Scientist: The target is ribonuclease P protein component: MLPAPHRLRDAGQYRAVLRNRRSGRAGGSLLVVQMIDADASGLAHPERVGPRVGFVVSKAVGNAVVRSRTKRVLRHLVRDELPRLDPSLDIVVRANPAIAGAGTDAVRAELQRMLTKAHKRIRTDDGVPRETASAGAER

The starting binder is a nanobody, numbered sequentially along its chain: QVQLQESGGGLVQPGGSLRLSCAASGFISSIKSMRWYRQAPGEEREFVAFINDKDDRINYADSVKGRFTISRDNGKNTLYLQMNSLKPEDTAVYFCVAQLSVDTQSWGQGTQVTVSS

Co-folded model of the target and the binder:
């Protein structure tokens, strides 16, 4: 279970991620990750304790039992990743229908890869992807 | 249990540079990411920079992007913050922070940085 300070709580917080043109987005067969840097989006949150995550598991994934299991698995796997994520991120994880038949190890591996790819794809204020801007700044 | 000790703070003129160090000891294998925070007098604590234990994610606060660089020494369990083009607004106590789990952090004592003519 994600602690309350690490959860996106309302539709507005979800929209702030999903509609942001600077968001980084990466997906595979099992899931899609989309994220923003909330500080870069002009949302200063001095009480923020770390990244916040929301989940989208639609009816296409399965019935209520399957969707509930899928959310539980994703919350568990994301909780393991939070300590390695920068504290300014707001993240939405969307389950693709194929996740219902996937083993937890496969979901974990794809989640880790998609988190890394989406993070690198976050755009800066000038529209340059984070990976390119960060690498240029270090050299 | 992780202990953190910052060093490298001091007085510098505007436009100058400082390099902060943070030495980690104890159960350092439990560290999942490292962060720099800062706090000016009368202000709330502010995120500055982040690096995780795999060096595959780095992030900066907008106010320091392009001026500050976070890095780690792989062999010394030391975190660095190179601060260039310093401004009076950068004046603060700088804290090194180790994230151990979702709920658990270790904090250093802080090191004072003062940017003044």
């Amino acid at each position: 279970m994600l602690p309350a300070p690490h959860r996106l709580r309302d539709a507005g917080q979800y929209r702030a991620v999903l509609r942001n043109r600077r968001s980084g987005r990466a997906g595979g067969s099992l899931l899609v990750v989309q994220m923003i840097d909330a500080d870069a989006s002009g949302l200063a949150h001095p009480e923020r304790v770390g990244p916040r995550v929301g989940f989208v598991v639609s009816k296409a994934v399965g019935n209520a039992v399957v969707r509930s299991r899928t959310k539980r698995v994703l919350r568990h796997l994301v909780r393991d990743e939070l300590p390695r994520l920068d504290p300014s991120l707001d993240i939405v994880v969307r389950a693709n229908p194929a996740i219902a038949g996937a083993g937890t190890d496969a979901v974990r591996a794809e989640l880790q890869r998609m988190l890394t790819k989406a993070h690198k794809r976050i755009r800066t204020d000038d529209g340059v992807p984070r990976e390119t801007a960060s690498a240029g700044a270090e050299r | 249990q992780v202990q953190l000790q910052e060093s490298g703070g001091g007085l510098v003129q505007p436009g100058g540079s400082l390099r902060l160090s943070c030495a980690a000891s104890g159960f350092i294998s439990s560290i999942k990411s490292m962060r720099w925070y800062r706090q000016a007098p009368g202000e709330e604590r502010e995120f500055v920079a982040f690096i995780n234990d795999k060096d595959d994610r780095i992030n900066y606060a907008d106010s320091v992007k392009g001026r500050f660089t976070i890095s780690r020494d792989n062999g010394k369990n030391t975190l660095y913050l190179q601060m260039n083009s310093l401004k009076p607004e950068d004046t603060a106590v700088y804290f090194c922070v180790a994230q151990l789990s979702v709920d658990t952090q270790s904090w250093g004592q802080g090191t004072q940085v003062t940017v003044s003519s």

Colleague: The structures are computed rather than measured, as is every judgment of whether a change strengthens, weakens or preserves binding.

Scientist: Would you expect phenylalanine in place of the binder's Ser101 to loosen its hold?

Colleague: Yes, the predicted hold loosens. Ser101, in CDR3, only grazes the target's Pro83, and the mutant has no reliable placement. A bulky ring may not fit there. The starting design remains the parent, the best so far.

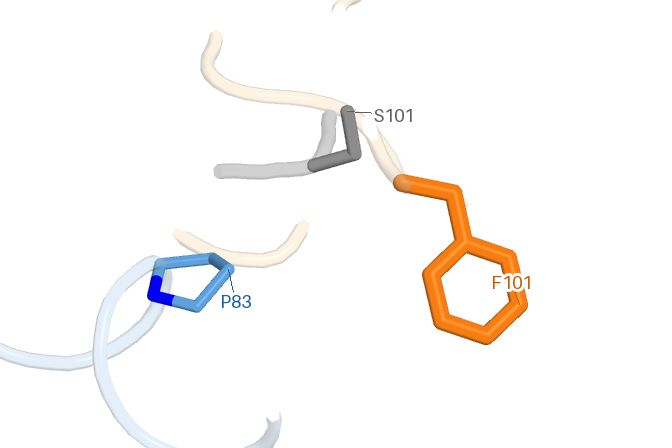
Phenylalanine in place of Ser101 near target Pro83, overlaid on the parent's pose, with the old side chain gray, the new one orange and target residues blue. Throughout, dashed lines are the polar contacts of just the one model drawn; the text follows the consensus of the predictions, so the two can differ.

Scientist: Which way does affinity move with asparagine in place of Gln99?

Colleague: Downward, by prediction. This CDR3 glutamine rests against the target's Pro83. Asparagine keeps the amide but is one carbon shorter, so it may fall short, though the mutant's pose is too uncertain to tell.

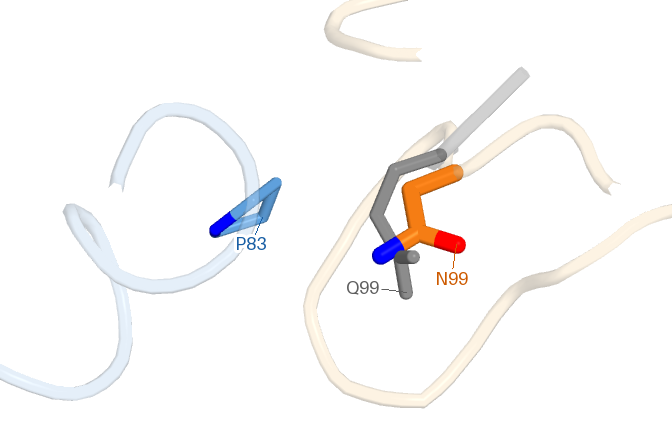
Asparagine in place of Gln99, with target Pro83.

Scientist: What does lysine in place of Ser33 do to binding?

Colleague: Predicted binding weakens. Ser33, in CDR1, hydrogen-bonds to the backbone of the target's Pro83. No dependable pose emerges with lysine, which is probably too long for such a close approach.

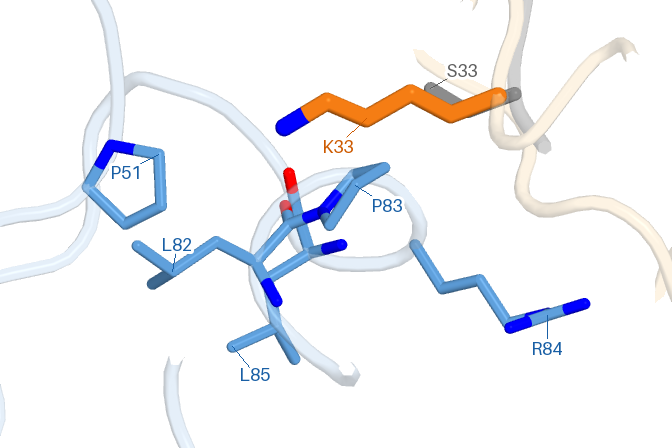
Lysine in place of Ser33, overlaid on the parent's pose, with target Leu82, Pro83 and Arg84.

Scientist: Could leucine in place of Ile58 give a tighter hold?

Colleague: No, the computed hold stays similar. Ile58, in CDR2, has no consistent partner. Leucine reaches the target's Glu131, while the binder's Asn52 loses its hydrogen bond to the backbone of target Arg84. These may offset each other, or both may matter little. The parent stays.

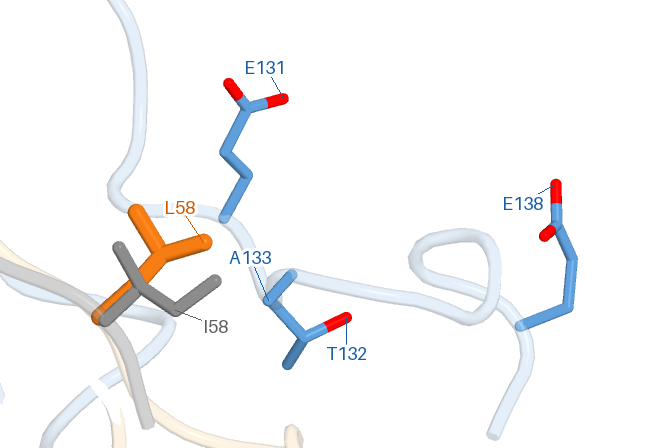
Leucine in place of Ile58, with target Glu131, Thr132 and Ala133.

Scientist: Would a mutant with serine in place of Asp103 bind better or worse than the parent?

Colleague: Far worse, the prediction says. Asp103, in CDR3, forms a salt bridge with the target's Arg79. Neutral serine cannot replace that charge pairing, and the mutant finds no convincing pose, suggesting that this parent relies on the bridge.

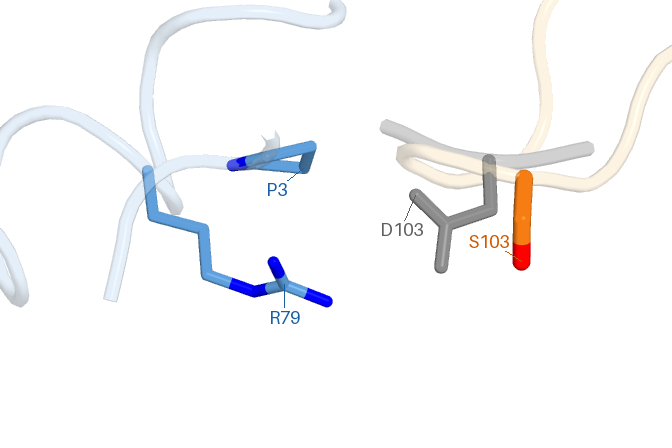
Serine in place of Asp103, overlaid on the parent's pose, with target Pro3 and Arg79.

Scientist: What would you expect from valine in place of Lys32?

Colleague: Probably much weaker binding. This CDR1 lysine lies against the target's Pro83 and Arg84, despite sharing the arginine's positive charge. Valine removes that repulsion, yet leaves the pose uncertain. The packing of lysine's long chain may be worth more than its charge costs.

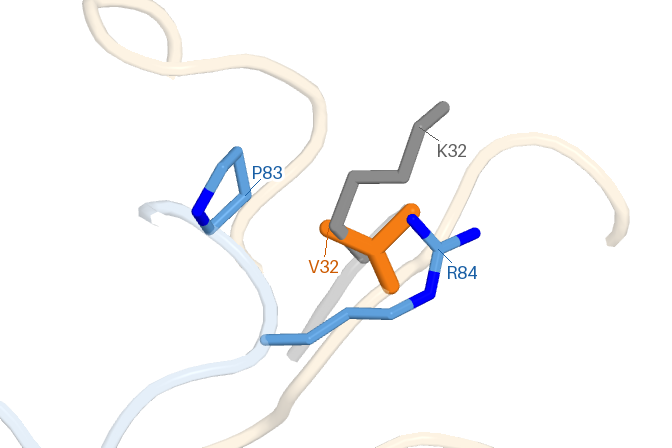
Valine in place of Lys32, with target Pro83 and Arg84.

Scientist: Would valine in place of Arg35 loosen the hold?

Colleague: Yes, it is predicted to. Arg35, in CDR1, brushes the target's Val49, Leu82, Pro83, Leu85 and Pro87. Valine might seem suited to such nonpolar neighbours, but the mutant cannot be placed with confidence. Perhaps it is too short to fill the space.

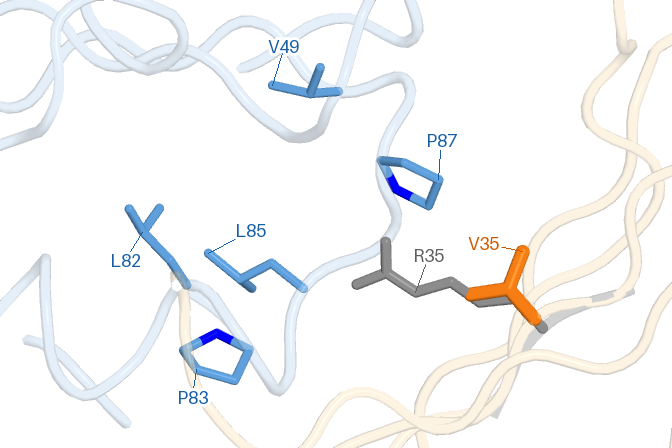
Valine in place of Arg35, overlaid on the parent's pose, with target Val49, Leu82, Pro83, Leu85 and Pro87.

Scientist: Where does affinity go with arginine in place of Lys54?

Colleague: Upward, as computed. Lys54, in CDR2, offers only a like charge near the target's Arg84. Arginine shares that drawback, but also lies against Arg84 and forms a salt bridge with the target's Glu81. The pose shifts, and the binder's Asn59 loses its hydrogen bond to target Ser88. Arginine's longer reach and flat, charged tip plausibly outweigh that loss. This mutant becomes the parent.

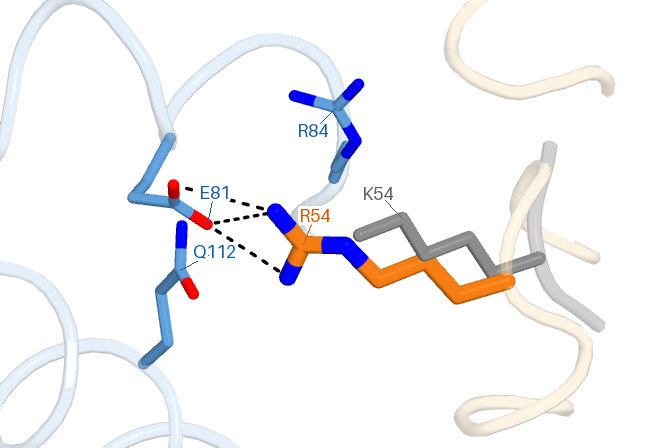
Arginine in place of Lys54, with target Glu81, Arg84 and Gln112.

Scientist: What consequence does methionine in place of Arg57 have?

Colleague: Predicted binding becomes much stronger. In the parent, this CDR2 arginine leans on the target's Leu85 and His119, and hydrogen-bonds to His119 and the backbone of Leu115. Methionine gives up those bonds but nestles among Leu85, Asp86, Leu89 and His119, while the binder's Val102 gains contact with target Pro83. A flexible, nonpolar chain likely suits this leucine-lined patch better than a charge that must shed water. This is the new parent, carrying both Arg54 and Met57.

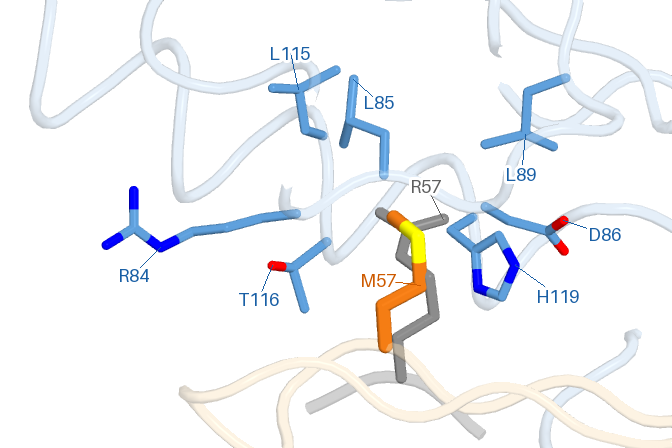
Methionine in place of Arg57, with target Leu85, Asp86, Leu89, Leu115 and His119.

Scientist: On this parent, could leucine in place of Ile58 tighten the hold?

Colleague: No, the modelled hold is again similar. Either side chain merely skims the target's His119, so rearranging the branching has little to affect. Isoleucine stays.

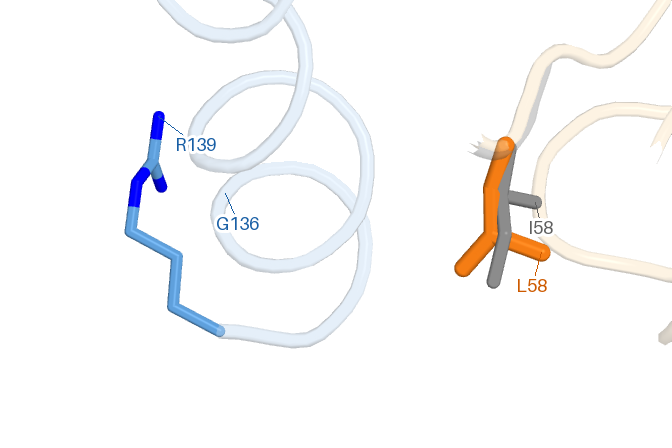
Leucine in place of Ile58, with target Gly136 and Arg139.

Scientist: Is binding better or worse with valine in place of Ile51?

Colleague: Neither; it is predicted to be about the same. Ile51, in CDR2, has no lasting contact with the target. Valine comes lightly against the target's Ala133, which the binder's Ile58 now meets too. Those contacts near the end of the target chain seem to add little, and the change is not kept.

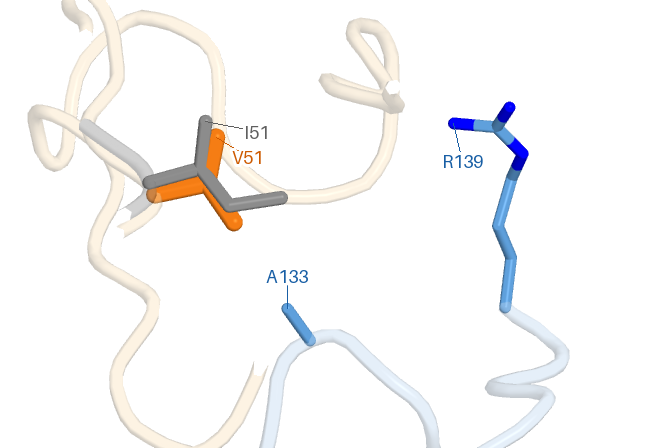
Valine in place of Ile51, with target Ala133 and Arg139.

Scientist: What do you expect glutamate in place of Asn52 to do?

Colleague: Probably weaken binding greatly. Asn52, in CDR2, sits against the target's Arg84 and hydrogen-bonds to its backbone, and the mutant has no trustworthy pose. The first Leu58 mutant loses that bond without evident cost, so glutamate's extra length and charge may be the larger problem. A nearby arginine does not guarantee that an acid will fit.

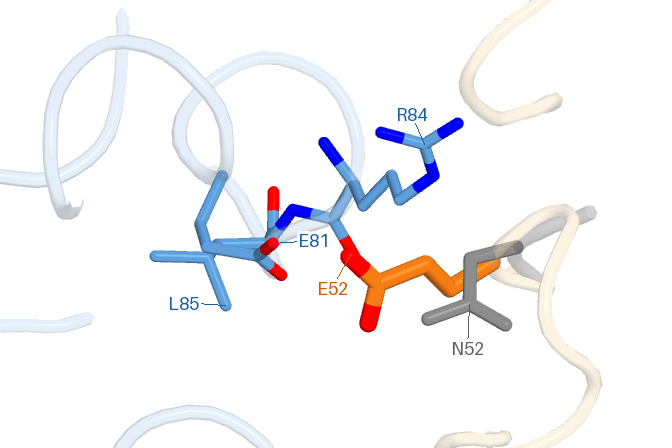
Glutamate in place of Asn52, overlaid on the parent's pose, with target Glu81, Arg84 and Leu85.

Scientist: Would phenylalanine in place of Val102 loosen the hold?

Colleague: No, the predicted hold is essentially unchanged. This CDR3 valine touches the target's His6, Leu82 and Pro83. Phenylalanine lies against Pro3, Arg79 and Leu82, and its backbone hydrogen-bonds to His6. It seems to trade one set of contacts for a comparable one, so valine stays.

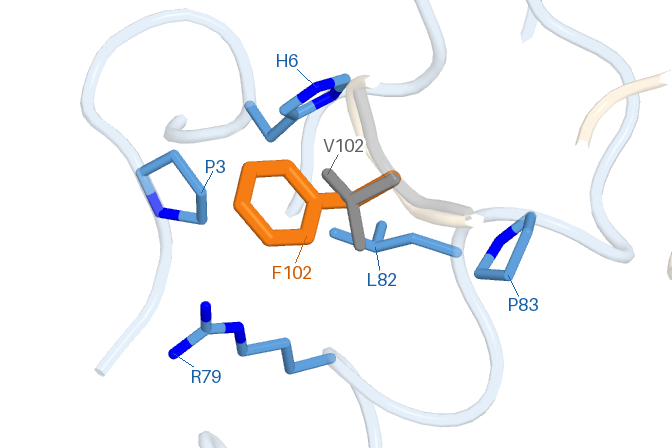
Phenylalanine in place of Val102, with target Pro3, His6, Arg79, Leu82 and Pro83.

Scientist: Which way does arginine in place of Ser33 move the affinity?

Colleague: Sharply downward, by prediction. Serine still bonds to the backbone of the target's Pro83, whereas arginine yields no settled pose. Like lysine, it is long and positive, so crowding or repulsion from the target's Arg84 could explain both results.

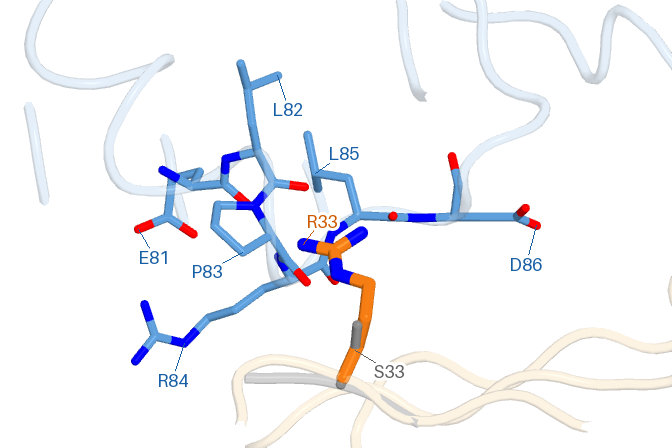
Arginine in place of Ser33, overlaid on the parent's pose, with target Leu82, Pro83 and Arg84.

Scientist: What effect does tyrosine in place of Asp55 have?

Colleague: Essentially none on computed binding. Asp55, in CDR2, has no regular partner. Tyrosine reaches the target's Ala135, and the binder's Ile58 meets target Ala133. Again, contact with the target's tail brings no clear gain, perhaps because that stretch is mobile. The parent stands.

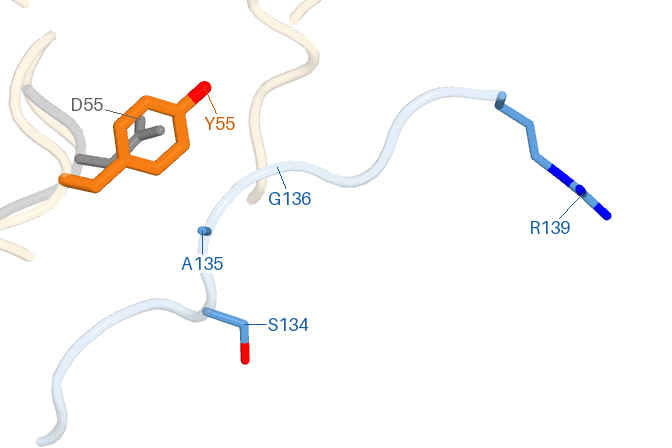
Tyrosine in place of Asp55, with target Ser134, Ala135 and Gly136.

Scientist: Could serine in place of Asp103 give the current parent a tighter hold?

Colleague: No, the predicted hold stays similar, although the same change is very costly in the starting design. Here Asp103 no longer pairs with the target's Arg79, and neither it nor serine keeps a consistent contact, so there is apparently little to lose. Aspartate stays.

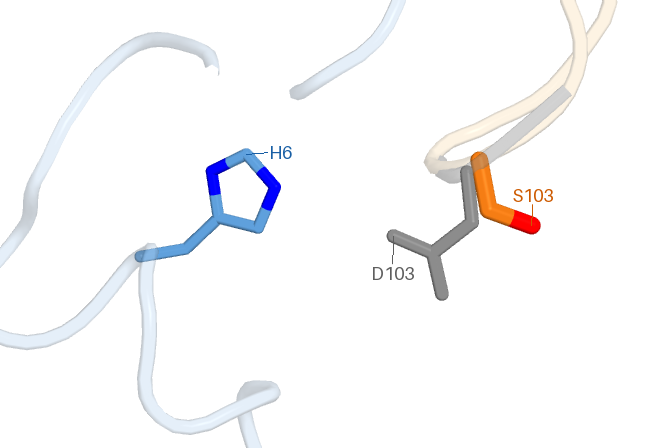
Serine in place of Asp103, with target His6.

Scientist: Which design is best overall?

Colleague: The one with arginine in place of Lys54 and methionine in place of Arg57. It has a confidently modelled interface and is predicted to bind far better than the starting design: QVQLQESGGGLVQPGGSLRLSCAASGFISSIKSMRWYRQAPGEEREFVAFINDRDDMINYADSVKGRFTISRDNGKNTLYLQMNSLKPEDTAVYFCVAQLSVDTQSWGQGTQVTVSS

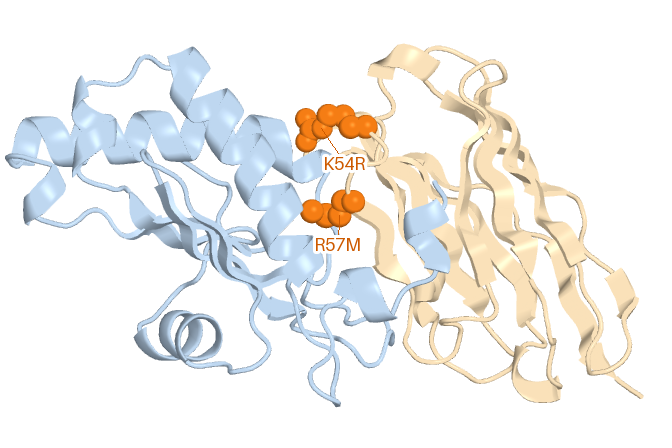
The final complex, with the target pale blue, the binder pale orange and the changed side chains, Arg54 and Met57, as orange spheres.

Scientist: So what does this target want from a binder?

Colleague: The predictions favor a close fit along the target's Glu81 to Leu89. On the binder, they favor arginine at 54 to reach Glu81, and a flexible, nonpolar chain at 57 against Leu85 and Leu89. Around the target's Pro83 and Arg84, they favor keeping small, polar Ser33 and Asn52 for backbone hydrogen bonds, and longer Lys32 and Gln99 for packing, with Arg35 beside target Pro87.

The binder's Phe50 also covers target Leu85 to Pro87, Asp53 pairs with target Arg84, and Asn59 bonds to target Asp37, Asp86 and Arg130, though no mutant tests these. Binder position 102 accepts valine or phenylalanine, and Asp103 appears to matter when the pose lets it reach target Arg79.

The predictions argue against long, positive side chains at binder position 33, glutamate at 52, a bulky ring at 101, and shortening 32, 35 or 99. Extra contacts with the target's tail from 51, 55 or 58 bring no clear predicted benefit.